# Reading a minibinder's interface with an MPN domain

A tryptophan on a loop is the landmark of this site on an MPN domain-containing protein. Nearby runs a helix bearing leucines and a valine, followed by an acidic loop.

Target sequence: MVVADGPLVLPRSLQNEIVAHAKAGLPNEACGILGGRDGTATRFFPAINGQPSPYFYDIDSQDLLRIVLEIEDADEDIVCIYHSHVESPAFPSRTDVELAAWPDAAYLIVSLGSEPPEVKAFAIRDGKISRREITLTD

Starting minibinder, 64 residues: MEEELEKIRKAFSDSPNVDIRYFRTKRGNEYFLVEYEDDDGEEKLILTPAESYEKIILLFKRRR

The predicted pose of the binder on its target:
């Protein structure tokens, strides 16, 4: 199936929570997961970076399992995997692409290299990056 | 499935106390879960969608 990815529909309140979480994670990259349905994010699950680093993230394994099961139990989907970049632009690194394991999720990247932070979303499939539009809602 | 499990087993062949599980949720989503001990003796796990099983191998190498 060749699918042009639809937008990530993101409540402004959730974007605000994510940006705050990203800033609170400095000097390390922060990460988390958004649950929802049909491309619409409804819940933000902040996660622990299991390998703290200003250049790399690795969602804590116990957090990942807990979050995935909680989303599944709520009859929802994992609509988005978020992480922050401390200084680099909001664009997937080679490592981000190599380790992306959730082809159906949007990858939301918050770059703290500028103020206000740059927030962009992507699809990562088969080593390929495509941009996903973000539709902010109230 | 069996081919994917074999590749995962091979990647962890030198690791003690490895448990590799496949499961399907009520929603029909399929996952591999690998539980293992890291070099410090701490229990770790890797969870991926089953279609992304190769990422288990990459993440294991990255964590070392």
């Amino acid at each position: 199936m060749v699918v042009a990815d639809g937008p990530l529909v993101l409540p402004r309140s959730l974007q605000n929570e994510i940006v705050a979480h990203a800033k609170a994670g400095l000097p390390n990259e922060a990460c988390g997961i958004l649950g929802g349905r049909d491309g619409t994010a409804t819940r933000f699950f902040p996660a622990i970076n299991g390998q703290p680093s200003p250049y790399f993230y690795d969602i804590d394994s116990q957090d990942l399992l807990r979050i995935v099961l909680e989303i599944e139990d709520a009859d929802e989907d994992i609509v988005c995997i978020y992480h922050s970049h401390v200084e680099s632009p909001a664009f997937p690194s080679r490592t981000d692409v190599e380790l992306a394991a959730w082809p159906d999720a949007a990858y939301l990247i918050v770059s703290l290299g500028s103020e206000p932070p740059e927030v962009k979303a992507f699809a990562i499939r088969d080593g390929k990056i495509s941009r996903r539009e973000i539709t902010l809602t109230d | 499935m069996e081919e994917e499990l074999e590749k995962i087993r091979k990647a962890f062949s030198d690791s003690p106390n490895v448990d590799i599980r496949y499961f399907r949720t009520k929603r029909g989503n399929e996952y591999f879960l690998v539980e293992y001990e890291d070099d410090d003796g701490e229990e770790k796990l890797i969870l991926t969608p089953a279609e992304s099983y190769e990422k288990i191998i990459l993440l294991f190498k990255r964590r070392r």

Nothing here is measured: all structures and effects on binding are computed predictions. Each trial alters the parent, the best design so far, and only an improvement replaces it.

## The tryptophan loop and its surroundings

Q: Can proline 49 to tyrosine, leucine 58 to phenylalanine and arginine 63 to asparagine together be regarded as beneficial?

A: No, they are predicted to be highly detrimental. The binder's Asn63 loses arginine's salt bridge to target Asp58 and hydrogen bond to Ser61. Tyr49 keeps target Trp102 but leaves Ala101, while Phe58 settles against target Glu98. The losses probably outweigh that gain, though no substitution can be blamed alone.

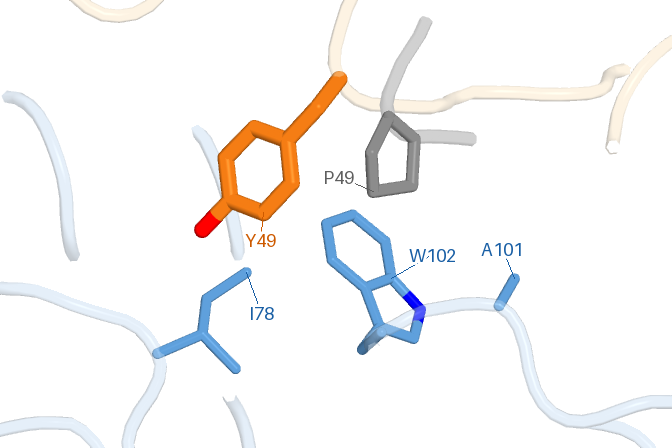
Proline 49 to tyrosine near Ala101 and Trp102, with the old side chain gray, the new one orange and target residues blue. The close-ups each come from a single predicted structure, whose polar contacts are dashed; some don't hold up in repeat predictions, and the text doesn't count them.

Q: Is there any binding benefit from leucine 45 to threonine, glutamate 51 to tryptophan and serine 52 to valine?

A: None; the set is a large predicted liability. Thr45 no longer reaches target Leu65, and Val52, lacking a hydroxyl, loses the hydrogen bond to the target's Ala101 backbone. Trp51 rests on target Pro103 as glutamate does, apparently offering little compensation.

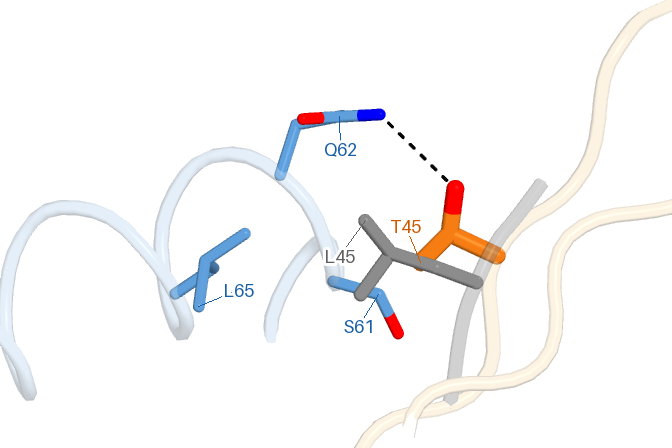
Leucine 45 to threonine beside target Ser61, Gln62 and Leu65.

## The loops flanking the site

Q: Does arginine 27 to histidine strengthen the binder's hold?

A: No, predicted binding stays roughly where it is. Arginine's salt bridges to target Asp75 and Asp77 disappear, but so does its proximity to the target's like-charged Arg37. Histidine hydrogen-bonds to Asp77 and the Glu76 backbone, which may even the trade.

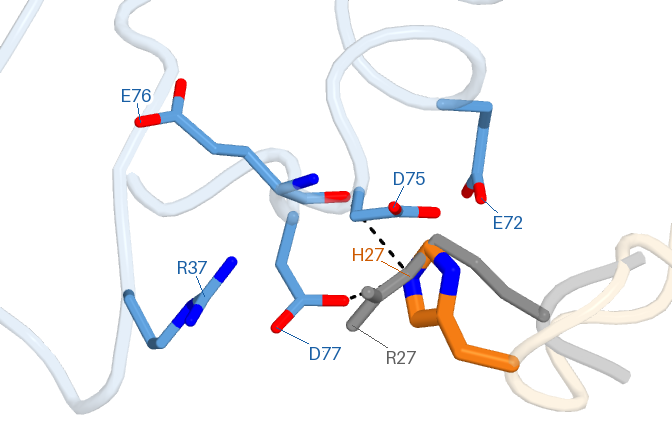
Arginine 27 to histidine among target Arg37, Asp75, Glu76 and Asp77.

Q: Is binding preserved in the lysine 55 to asparagine variant?

A: Yes, it is essentially preserved in the model. Hydrogen bonds to the target backbone at Glu98 and Ala100 give way to one at Leu99. Binder Tyr31 also loses its bond to target Glu72, without evident net cost.

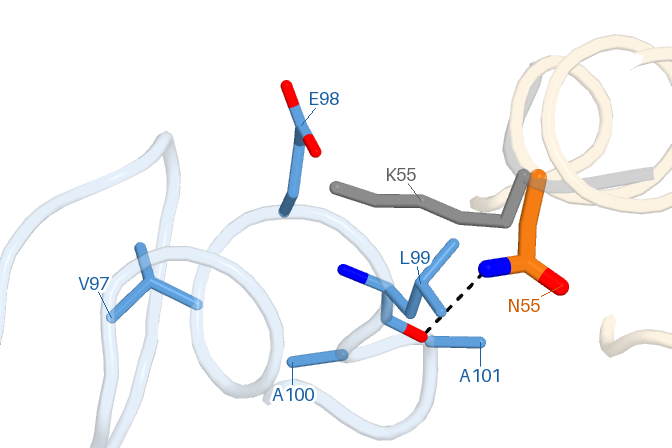
Lysine 55 to asparagine along target Val97 through Ala101.

Q: Can lysine 55 to alanine be considered beneficial for engaging the target?

A: No, it is computed to be inconsequential. Alanine gives up lysine's hydrogen bonds and only grazes target Leu99 and Ala101. Those bonds may be worth little because water competes for them.

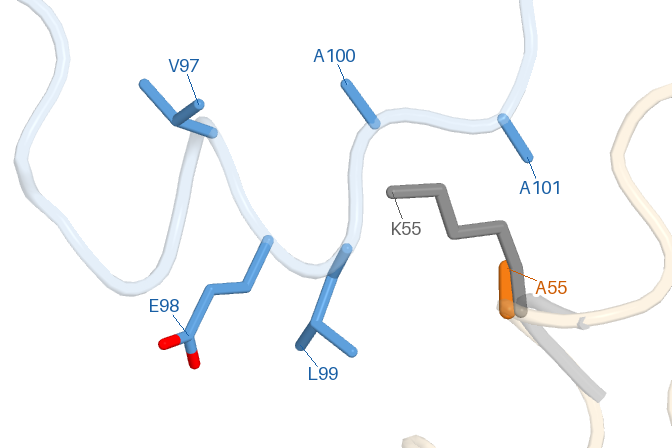
Lysine 55 to alanine along target Val97 through Ala101.

## The hydrophobic helix face

Q: Is there any binding benefit from leucine 47 to phenylalanine?

A: Yes, a predicted benefit, and this variant becomes the parent. From the binder's third strand, either side chain lies against target Leu64, Leu65 and Val68. Since the partners are unchanged, the larger ring probably covers this nonpolar patch more fully.

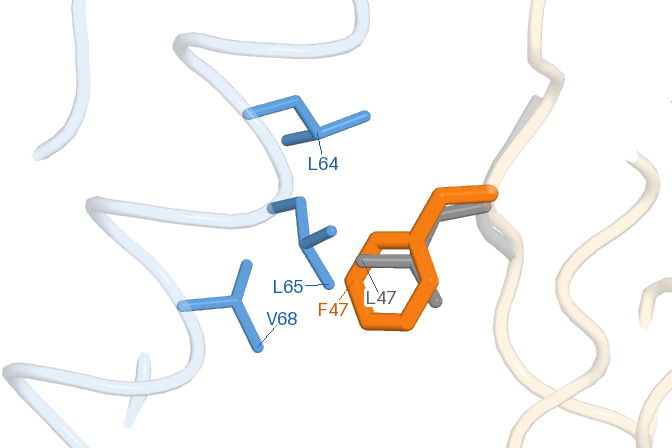
Leucine 47 to phenylalanine facing target Leu64, Leu65 and Val68.

Q: Does phenylalanine 47 to alanine strengthen the hold on the target?

A: No, predicted binding gets much weaker. The methyl group scarcely reaches target Leu64 and leaves Leu65 and Val68, while binder Asn29 and Tyr31 lose interactions with target Glu72. Alanine, leucine and phenylalanine together suggest that this position rewards hydrophobic bulk.

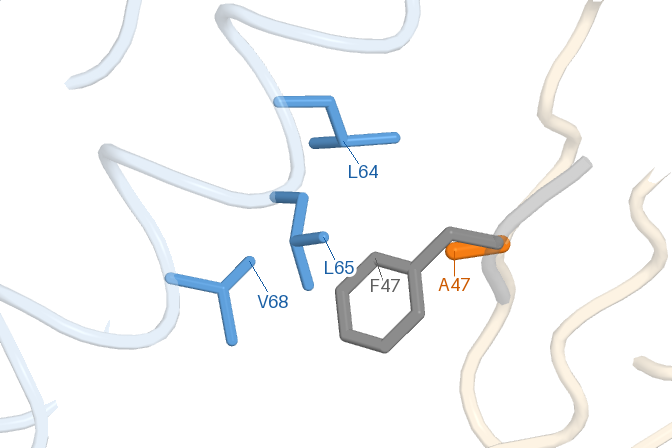
Phenylalanine 47 to alanine facing target Leu64, Leu65 and Val68.

## The acidic edges

Q: Is binding preserved with arginine 27 to tyrosine?

A: No, it is predicted to be reduced. Tyrosine leans on target Glu72 and Asp75, without the salt bridges or backbone hydrogen bonds. Histidine keeps hydrogen bonds here and is tolerated, so polar bonding seems to matter more than charge itself.

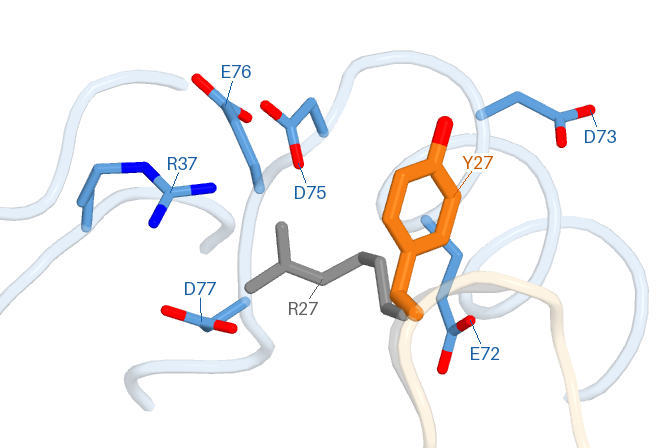
Arginine 27 to tyrosine near target Glu72, Asp75, Glu76 and Asp77.

Q: Can glutamate 51 to arginine be regarded as beneficial?

A: No, it is inconsequential in the model. Contact with target Pro103 persists, and a like-charge pairing with Asp104 becomes a salt bridge. The contacts do not explain why this brings no gain.

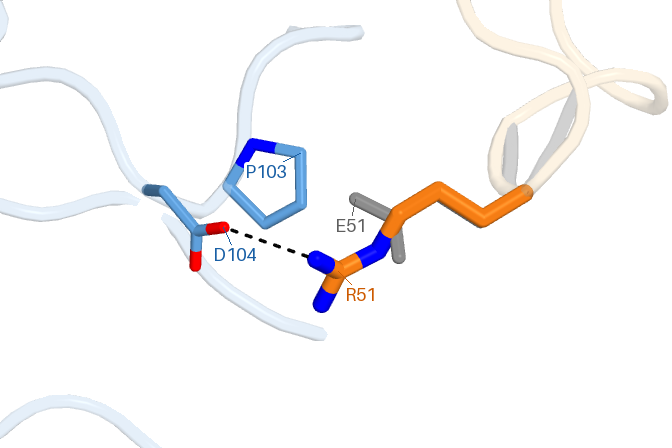
Glutamate 51 to arginine beside target Pro103 and Asp104.

## Where the binder's sheet meets the helix

Q: Does any binding benefit come from threonine 25 to lysine, leucine 33 to valine and leucine 59 to asparagine?

A: None; together they are a predicted liability. Lys25 lacks threonine's hydrogen bond to target Glu72, despite its complementary charge. The shorter Val33 draws back from target Leu65, and polar Asn59 gives up target Leu99. Any of these losses could contribute.

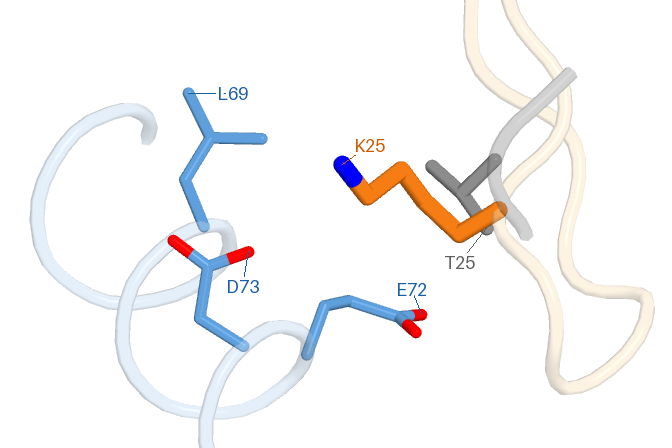
Threonine 25 to lysine near target Leu69, Glu72 and Asp73.

Q: Does phenylalanine 23 to isoleucine tighten the binder's grip?

A: No, modelled binding stays about level. This first-strand phenylalanine only brushes target Leu69, and isoleucine makes no lasting contact, so there is probably little to lose.

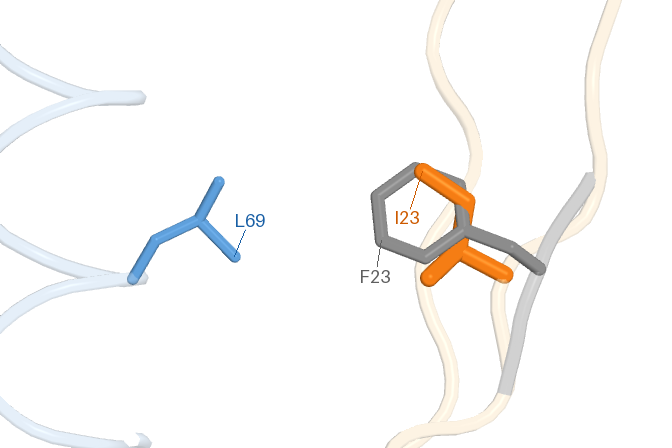
Phenylalanine 23 to isoleucine near target Leu69.

Q: Is binding preserved with phenylalanine 23 to tyrosine, leucine 33 to tyrosine and leucine 45 to glutamine?

A: No, computed binding is reduced. Tyr33 keeps contact with target Leu65, which Tyr23 skims. Gln45 gains a hydrogen bond to target Gln62, but binder Arg63 loses its bond to target Ser61. Added polar groups may suit the surroundings of Leu65 poorly.

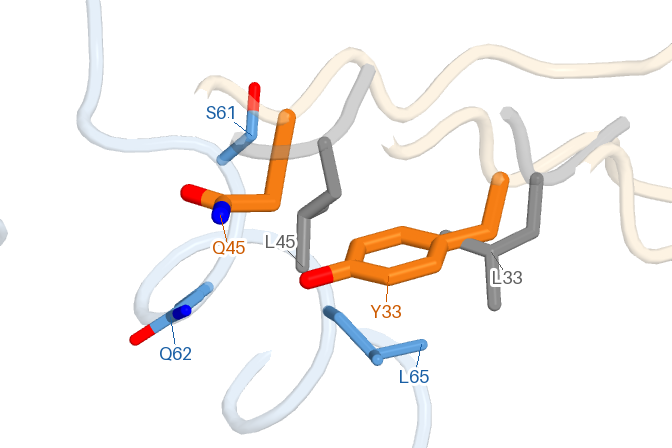
Leucine 45 to glutamine and leucine 33 to tyrosine by target Ser61, Gln62 and Leu65.

## The binder's second helix and other contact points

Q: Can arginine 27 to aspartate, leucine 58 to arginine and arginine 62 to histidine be called beneficial?

A: No, they are predicted to be severely detrimental. Asp27 loses arginine's bonds and puts negative charge beside target Glu72 and Asp75. Arg58 bonds to the target's Glu98 backbone, and His62 touches target Phe56 as well as Leu99. The change at 27 is a plausible cause, though it is not isolated.

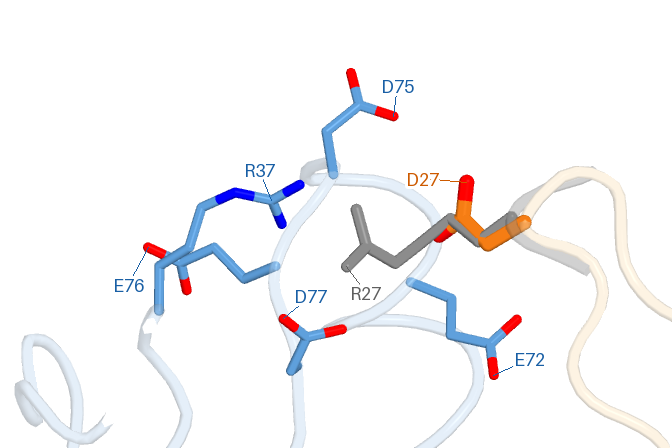
Arginine 27 to aspartate among target Glu72, Asp75 and Asp77.

Q: Is there any binding benefit from leucine 45 to methionine, phenylalanine 60 to tyrosine and arginine 62 to phenylalanine?

A: Yes, a predicted benefit, and all three pass into the new parent. Where Arg62 meets only target Leu99, Phe62 also lies against Phe56 and Thr95. Met45 keeps leucine's contacts with target Ser61 and Gln62, and Tyr60, like its predecessor, makes no lasting contact. Aromatic packing at 62 may explain the gain, but the credit belongs to the set.

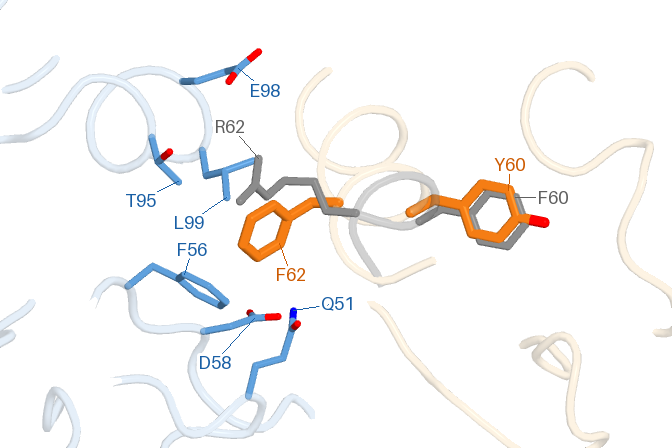
Arginine 62 to phenylalanine and phenylalanine 60 to tyrosine, with target Phe56, Thr95 and Leu99.

## The binder's third strand

Q: Do phenylalanine 12 to leucine, aspartate 40 to lysine and proline 49 to leucine strengthen the hold?

A: No, predicted binding hardly moves. Positions 12 and 40 have no stable target partner before or after. Leu49 keeps target Trp102 and loses Ala101, suggesting that proline's contact with that alanine is dispensable.

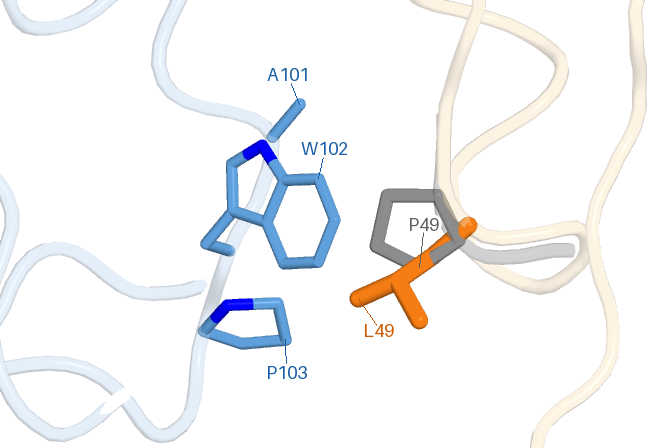
Proline 49 to leucine beside target Ala101, Trp102 and Pro103.

Q: Is binding preserved with aspartate 39 to glutamate, isoleucine 46 to leucine and threonine 48 to glycine?

A: Yes, it is expected to be essentially preserved. Position 39 stays out of contact, Leu46 grazes target Ser61 as isoleucine does, and Gly48 sheds only a faint touch on target Ala101. These side chains appear peripheral.

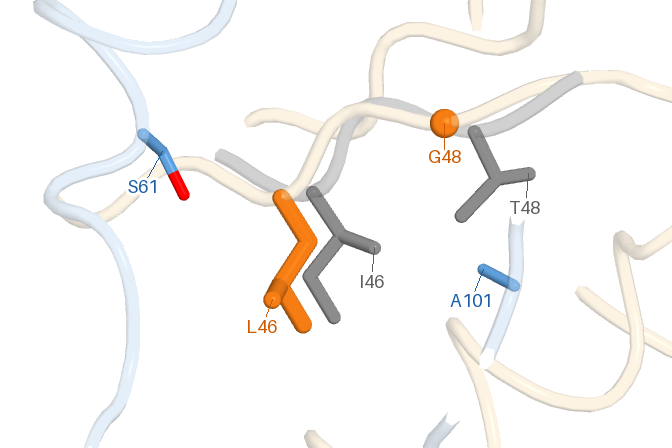
Isoleucine 46 to leucine and threonine 48 to glycine near target Ser61 and Ala101.

## The whole interface

The best design combines leucine 47 to phenylalanine with leucine 45 to methionine, phenylalanine 60 to tyrosine and arginine 62 to phenylalanine. It is predicted to bind better than the start, with a confidently modelled interface.

Final sequence: MEEELEKIRKAFSDSPNVDIRYFRTKRGNEYFLVEYEDDDGEEKMIFTPAESYEKIILLYKFRR

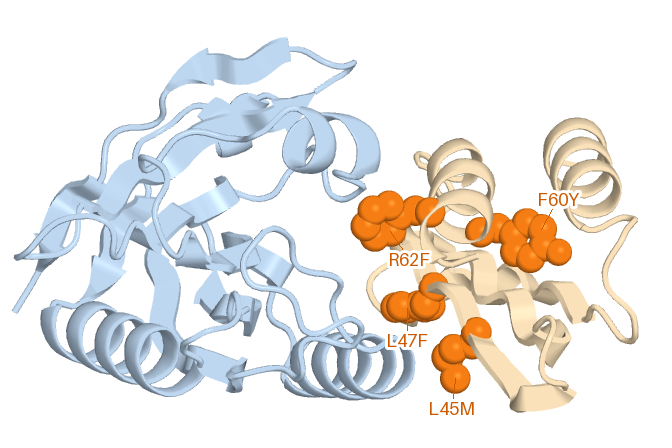
The final complex, with the target pale blue, the binder pale orange and side chains that differ from the start as orange spheres.

The predictions most clearly favor a large hydrophobic side chain at binder position 47, covering target Leu64, Leu65 and Val68. At 27 they favor arginine or histidine, which bond to the acidic loop. Less certainly, because the evidence comes from combined substitutions, they favor phenylalanine at 62, leucine-sized nonpolar residues at 33, 45 and 59, and keeping the polar bonds of binder Thr25, Ser52 and Arg63. Positions 23, 51 and 55 tolerate the single substitutions tried. What the predictions discourage is a small side chain at 47 and, at 27, tyrosine or probably any negative charge.